The binder covers a largely hydrophobic surface of pyrimidine 5'-nucleotidase, formed by two of the target's strands and the helices around them. One of those strands runs almost to the C-terminus of the sequence used here.

The target is: MAELIDKYFAKHLDLPWEEAVRLHKEYYTSYGLAIEGLVRHHQINPLEYNAEVDDALPLQDIIKPDPELRNLLEGIDKSKVKIWLFTNAYVTHAKRVVRLLGIEDLFDGLTYCDYSQIPLICKPHPDMYTKAMREAGVSDVEDCYFVGM

The starting design, a 92-residue minibinder, is: GKLYIYPMENELKRIENGDDDIDDDDVIIDDVDNDDDVIIIKKKDKKLFELLSIEQIKMLLKLVKLLNEFSAEDGEDSDVWNIIVVAKKKKQ

Predicted starting complex, target first:
């Protein structure tokens, strides 16, 4: 699915394909997400980028409802824990993914990167983590566990 | 790749100081069918295991991997998505 990002770079920066791929990787490596490089160096509008990349993904052809996953999530004791989504994606993409999976209602909330503001606040910026803990109602960081890869 | 669940404090330290190696207190749970994925859970964190079963932890780890596959940044090192587990305070 990264081809949509490379197409965006090639089209909007008027680059040969190989340079678009290289620059995409360079920005991802340097900043943790390609859109940060586009904003910093090319004054790209993050909402416009999101519309042409993540929102343009054919997710309804890729994502199927997952009843086994839903059953496992339903087994979580909500009297003991909150389960909070945390993403560098924009809200439109993030909600679309979990809605197509059929699991959106099983999470207590969602913290996303706000593409309507510049500068972007996203992982690994400390303020993004502060935002997530505030939105999730966390009073003690000792009460939180981070699930990642 | 490696799939992790650990205290948020560890993640906050990681982003401040750069990546840290997994220490000797980590529990490695291989939940993959001949897959390269490695599941790492802090061995001494009894509070986590009071909140979630091993099966639920494995499910959340696999879910994070799945969510990252549906991003345009879907490379093996993608970290677009995470999950935060928040323990609810006991009423005393």
């Amino acid at each position: 699915m990264a081809e949509l990002i490379d197409k965006y770079f090639a089209k909007h920066l008027d680059l040969p394909w190989e340079e678009a791929v290289r620059l995409h990787k360079e920005y991802y490596t340097s900043y943790g997400l390609a859109i940060e490089g586009l904003v910093r160096h090319h004054q790209i509008n993050p909402l416009e980028y999101n519309a042409e990349v993540d929102d343009a993904l054919p997710l309804q052809d890729i994502i199927k409802p997952d009843p086994e996953l839903r059953n496992l999530l339903e087994g979580i004791d909500k009297s003991k824990v909150k389960i909070w989504l945390f993403t560098n994606a924009y809200v439109t993409h993030a909600k679309r993914v979990v809605r197509l999976l059929g699991i959106e209602d099983l999470f207590d909330g969602l913290t996303y990167c706000d593409y309507s503001q510049i500068p972007l606040i996203c992982k690994p910026h400390p303020d993004m983590y502060t935002k997530a803990m505030r939105e999730a109602g966390v009073s003690d960081v000792e009460d939180c566990y981070f699930v990642g890869m | 790749g490696k799939l992790y669940i650990y205290p948020m404090e560890n993640e906050l330290k990681r982003i401040e100081n750069g990546d840290d190696d997994i220490d000797d207190d980590d529990v490695i749970i291989d939940d993959v069918d001949n897959d390269d994925d490695v599941i790492i859970i802090k061995k001494k964190d009894k509070k986590l295991f009071e909140l979630l079963s091993i099966e639920q932890i494995k499910m959340l780890l696999k879910l994070v991997k799945l969510l990252n596959e549906f991003s345009a940044e879907d490379g093996e090192d993608s970290d677009v998505w995470n999950i935060i587990v928040v323990a609810k305070k006991k009423k005393q």

The binder's second strand slots between two target segments, pairing with K82 to F86 on one side and D143 to V147 on the other. Its first strand follows the far edge of the latter segment toward the terminal M149, while its helices rest against the target's. All structures and outcomes here are model predictions, so experiments might show different effects on binding. Each design is compared with the incumbent, the best design up to that point.

The first design makes the binder edit D77G and ranks about level with the start. The loop aspartate only grazes the target's Y28, and glycine does the same, so the carboxylate seems to contribute little. The start remains the incumbent.

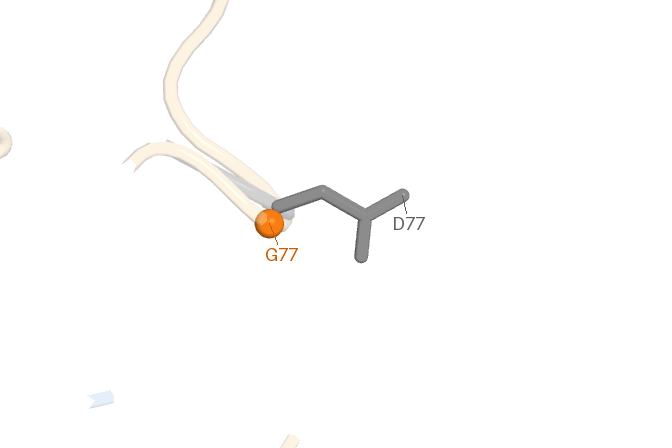
The binder's D77G site has no target residue near enough to draw; close-ups show old side chains in gray, new ones in orange and target residues in blue. The close-ups each come from a single predicted structure, whose polar contacts are dashed; some don't hold up in repeat predictions, and the text doesn't count them.

L3F with D79N is superior by the score. In the binder's N-terminal loop, leucine touches only the target's M149, whereas phenylalanine lies against both G148 and M149. At loop position 79, asparagine keeps the backbone hydrogen bond to the target's K123 and adds contact with M149. The binder's Y6 also gains contact with G148 and a hydrogen bond to the M149 backbone. A broader ring and a neutral amide may both suit the target's tail, though their shares cannot be separated. Both edits are carried forward.

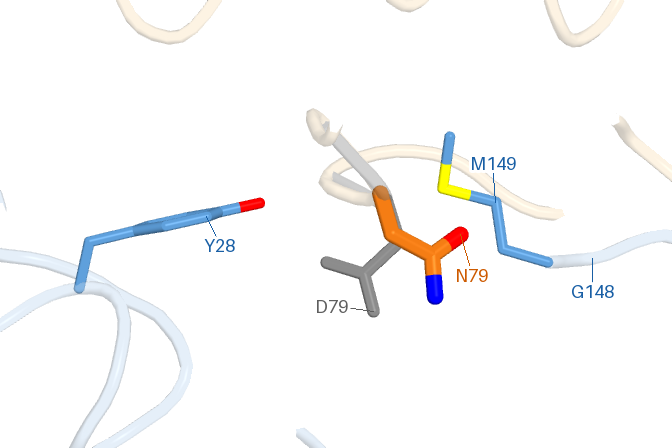
D79N in the binder, with target residues Y28, G148 and M149.

Combining I5Y and W81N gives a design that ranks lower. Tyrosine in the first strand meets the same target residues as isoleucine, Y145 and V147. The bigger change is in the second strand, where tryptophan rests against the target's L85, T87, A94 and V97, and asparagine offers just a hydrogen bond to T87. Vacating that mostly nonpolar pocket is the likelier cost, although the edits come together and the binder's F3 and Y6 also lose touch with G148. Neither edit is kept.

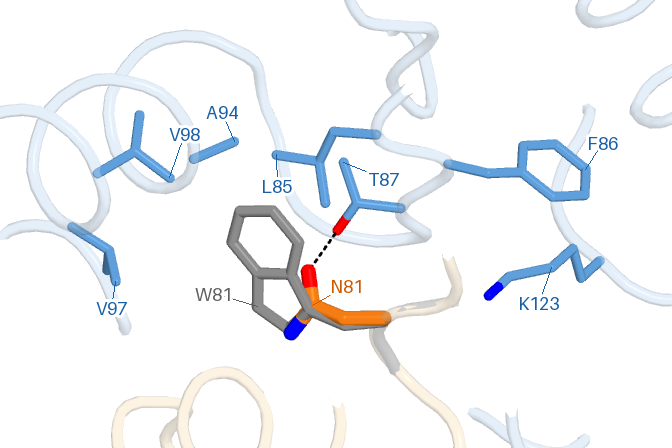
W81N in the binder, with target residues L85, F86, T87, A94, V97, V98 and K123.

M8I and E11A, both in the binder's first helix, are together inferior by the score. Isoleucine preserves methionine's backbone hydrogen bond to the target's C144 and its packing on C144 and F146, but trades V141 for Y129 and M133. Alanine still touches F146, yet gives up glutamate's hydrogen bond and packing with Y129. The missing polar partner for that tyrosine could explain the drop, as could a branched residue fitting less well than flexible methionine. The incumbent stays.

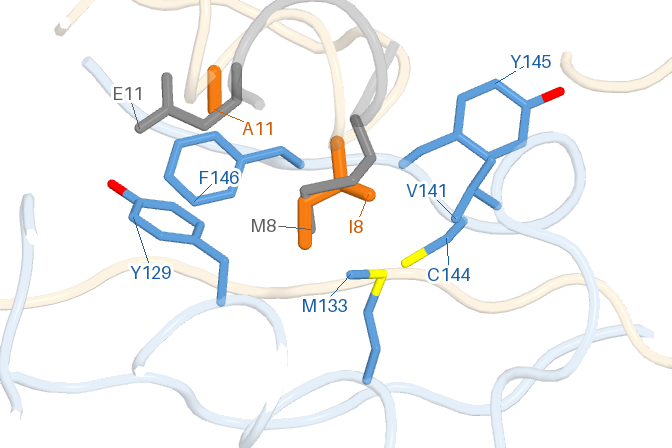
The binder edits M8I and E11A, with target residues Y129, M133, V141, C144, Y145 and F146.

With A72P, the rank is essentially unchanged. In this binder loop, proline retains alanine's backbone hydrogen bond to the target's A2 and its contact with the target's I5. It adds packing against V53, D54 and L57, but has no amide hydrogen to donate, and the backbone hydrogen bond to D54 disappears. The gain and loss may cancel, and the edit is not adopted.

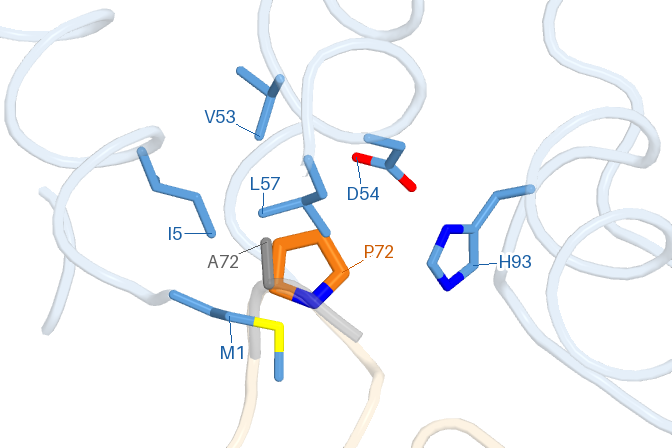
A72P in the binder, with target residues M1, I5, V53, D54, L57 and H93.

The design carrying K2Y and E11G ranks below the incumbent. Binder position 2 only brushes the target's tail, whether lysine or tyrosine. Glycine at 11 has no stable target contact, forfeiting the hydrogen bond to Y129 and the packing on Y129 and F146, and it tends to destabilize helices too. This again points to position 11, though again with a second edit present. The pair is discarded.

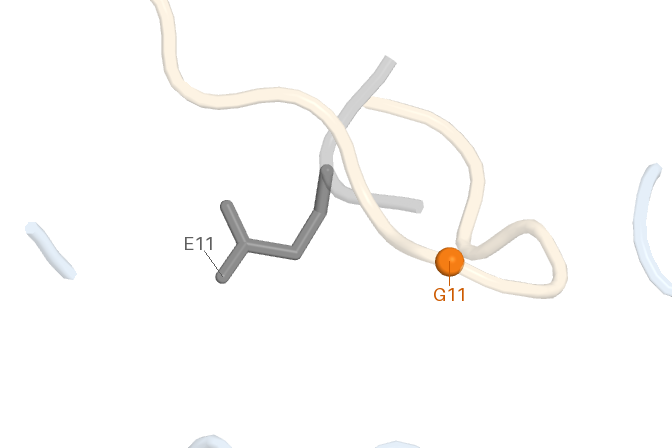
The binder's E11G site, with the old binder laid onto the new pose and no target residue close enough to draw.

F3R on its own is inferior by the score. Arginine still reaches the target's M149 but loses the ring's contact with G148. The binder's Y6 and N79 also let go of the target's last residues. I infer that phenylalanine helps organize this cluster in a way a flexible, charged chain cannot, and F3 stays.

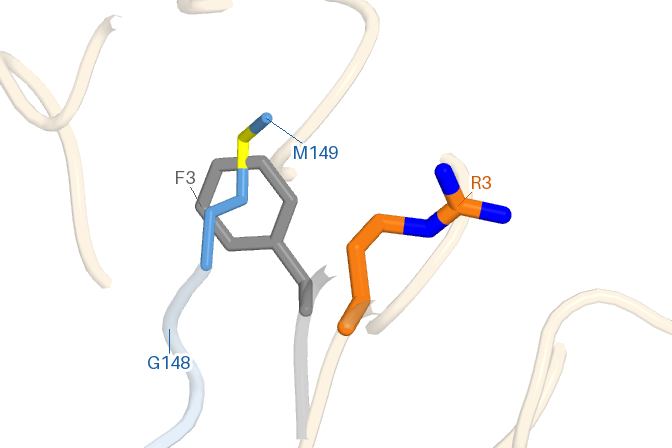
F3R in the binder, with target residues G148 and M149.

M59E, in the binder's third helix, leaves the ranking about where it was. Methionine lies against the target's L69, L72 and L73, while glutamate keeps only L72. One might expect a penalty for putting a charge beside three leucines, and the contacts do not explain its absence. The incumbent keeps its methionine.

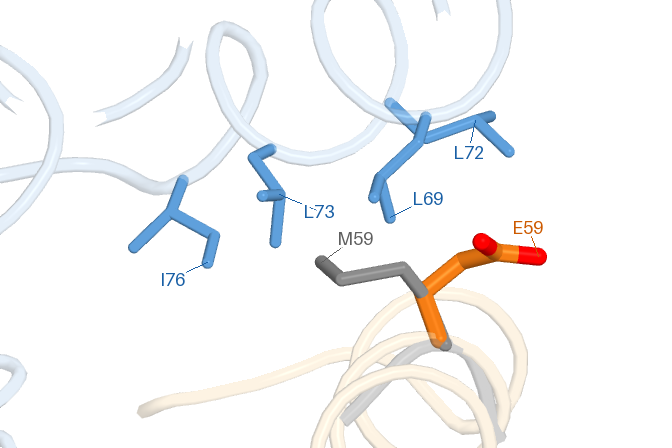
M59E in the binder, with target residues L69, L72, L73 and I76.

The single edit V85I ranks higher. Valine in the binder's second strand packs against the target's I83 and makes a backbone hydrogen bond with Y145. Isoleucine keeps both and extends its packing to Y145 and V147. The extra carbon appears to fill space between the two target strands while preserving the beta branching that sheets favor. This design, with F3, N79 and I85, becomes the incumbent.

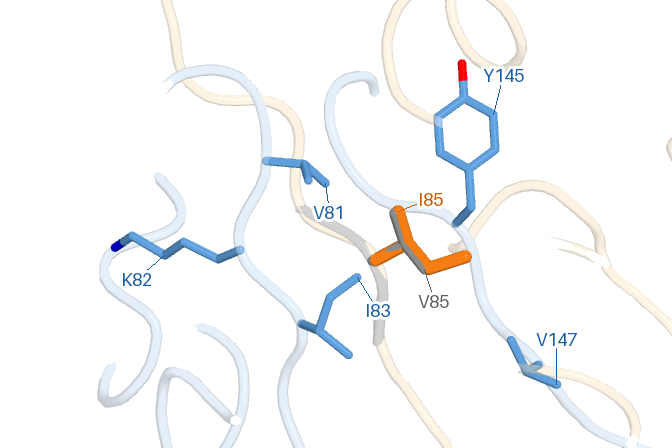
V85I in the binder, with target residues V81, K82, I83, Y145 and V147.

Y6R together with N79D proves inferior by the score. Tyrosine in the binder's first strand lies on the target's F146 and G148 and hydrogen-bonds to the M149 backbone. Arginine retains only the backbone pairing with F146. Restoring aspartate at 79 preserves backbone hydrogen bonds to the target's Y28 and K123 but drops the contact with M149. Both edits thin out the contacts with the tail, so either could be responsible, and neither is retained.

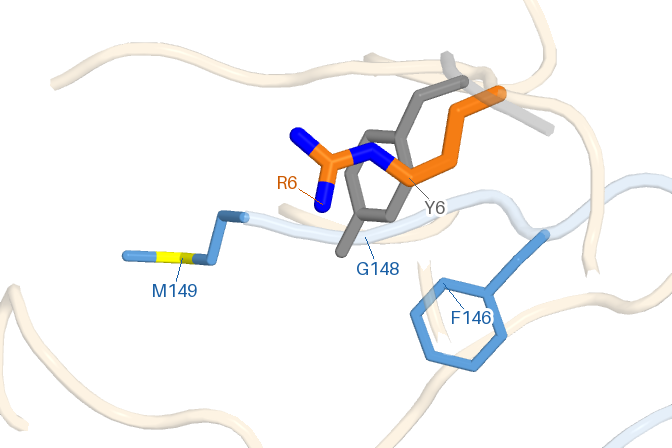
Y6R in the binder, with target residues F146, G148 and M149.

A lower rank follows from E9K with G75E. In the binder's first helix, lysine replaces a glutamate that sits near the target's like-charged E142, forming a salt bridge with it and touching V141. Binder loop position 75 makes no lasting contact as either glycine or glutamate. The local contacts would suggest a gain, so they do not account for the result. Perhaps the loop needs glycine's flexibility; elsewhere, the binder loses the Y6 hydrogen bond to M149 and the K89 salt bridge to D140. The incumbent is unchanged.

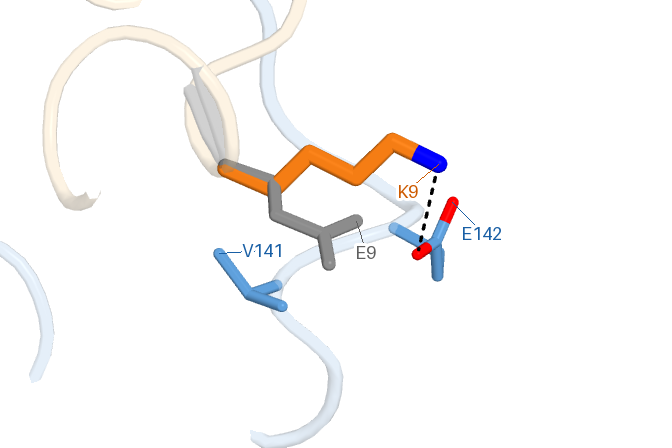
E9K in the binder, with target residues V141 and E142.

E11Q plus F70L comes out roughly even by the score. Glutamine reproduces glutamate's hydrogen bond to the target's Y129 and its packing on Y129 and F146, suggesting that length and hydrogen bonding matter more here than charge. At the end of the binder's third helix, phenylalanine touches the target's I62, I63, V97 and L101 and makes a backbone hydrogen bond to H93. Leucine keeps only I63. That loss shows no clear cost, unless glutamine offsets it, and the pair is not taken forward.

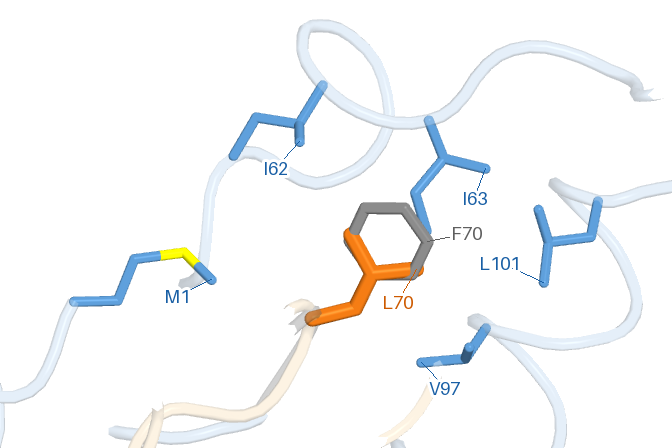
F70L in the binder, with target residues M1, I62, I63, V97 and L101.

Y6R alone ranks lower than the incumbent. Arginine again holds the backbone pairing with the target's F146 while losing the ring's packing on F146 and G148 and the hydrogen bond to M149. The binder's F3 also leaves G148, and its E11 disengages from Y129. This edit is therefore enough to do harm without N79D, probably because the tyrosine supports its neighbors as well as making its own contacts. Y6 is retained.

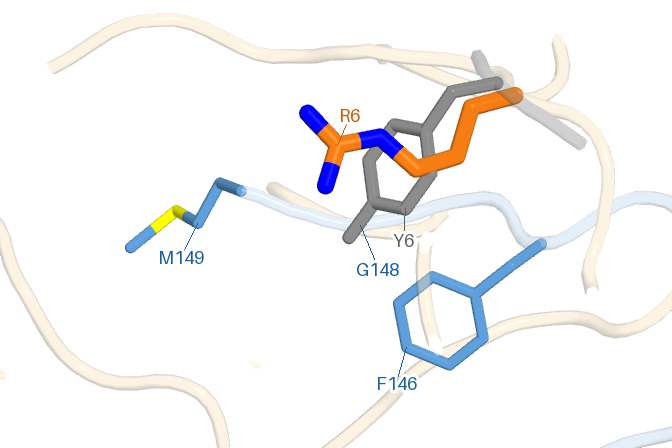
Y6R in the binder, with target residues F146, G148 and M149.

Pairing Y6R with F70L is also inferior by the score. Arginine is once more reduced to backbone pairing with the target's F146. Leucine reaches the target's I63 and L101 but lacks phenylalanine's contacts with I62, V97 and H93. Since Y6R lowers the rank by itself, the result says little against leucine at 70. The incumbent stands.

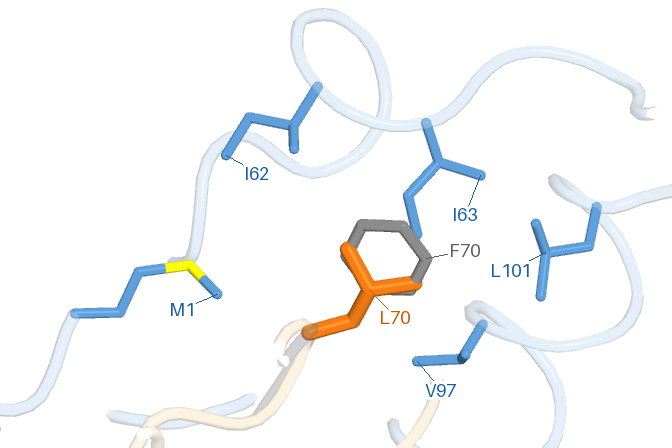
F70L in the binder, with target residues M1, I62, I63, V97 and L101.

I85L and K89R, two conservative edits, yield a lower-ranking design. Leucine meets the same target residues as isoleucine, I83, Y145 and V147, and keeps the backbone hydrogen bond. Just past the strand, arginine preserves lysine's salt bridges to the target's D140 and D143 but no longer packs on D143. The binder's L60 also loses contact with the target's I83. These small changes do not settle the cause, though leucine's different shape and weaker preference for strands may contribute. Neither edit is kept.

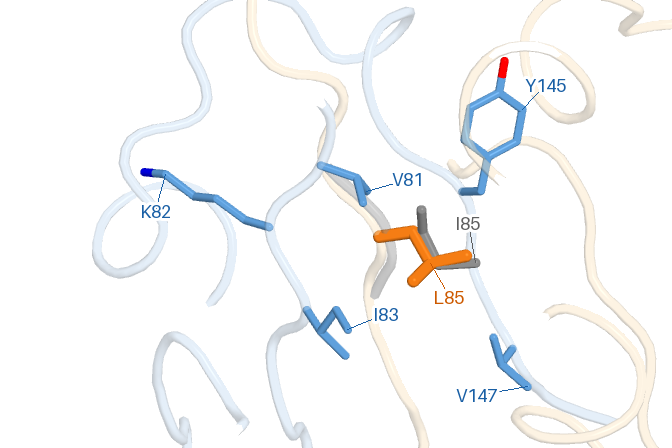
I85L in the binder, with target residues V81, K82, I83, Y145 and V147.

The best design overall carries L3F, D79N and V85I. It is superior to the start by the score, and its interface is predicted with confidence.

Its sequence is: GKFYIYPMENELKRIENGDDDIDDDDVIIDDVDNDDDVIIIKKKDKKLFELLSIEQIKMLLKLVKLLNEFSAEDGEDSNVWNIIIVAKKKKQ

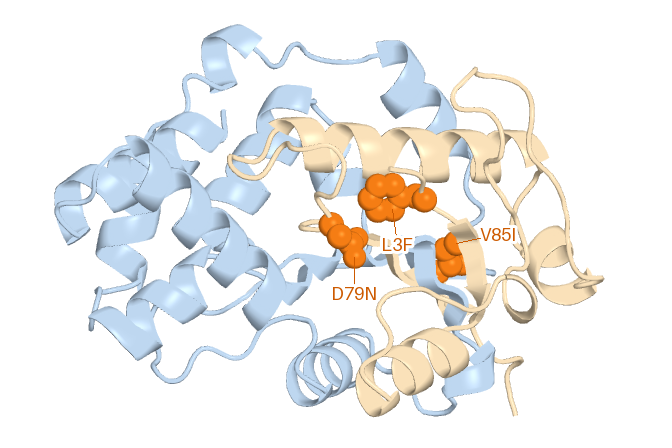
The final complex, with the target in pale blue, the binder in pale orange and the side chains that differ from the start as orange spheres.

The predictions favor a binder that pairs its backbone with the target's strands and covers their nonpolar side chains closely. At binder position 85, they prefer isoleucine to valine for reaching the target's I83, Y145 and V147, and leucine is not a demonstrated substitute. At the target's tail, from F146 to M149, they favor aromatic rings at binder positions 3 and 6, and arginine at either is the clearest thing to avoid. Neutral asparagine at 79 accompanies this arrangement, though its own contribution is not isolated.

Designs with paired edits suggest keeping a large hydrophobic residue such as tryptophan at binder position 81, against the target's L85, A94 and V97. They also suggest glutamate or glutamine at 11, long enough to hydrogen-bond to the target's Y129, in preference to alanine or glycine. Binder positions 59, 72 and 77, and perhaps 70, tolerate the substitutions tried. Extra packing at 72 brings no predicted gain, nor does a new salt bridge from 9 when combined with G75E. The modelled improvements come from a closer fit along the target's C-terminal strand and tail.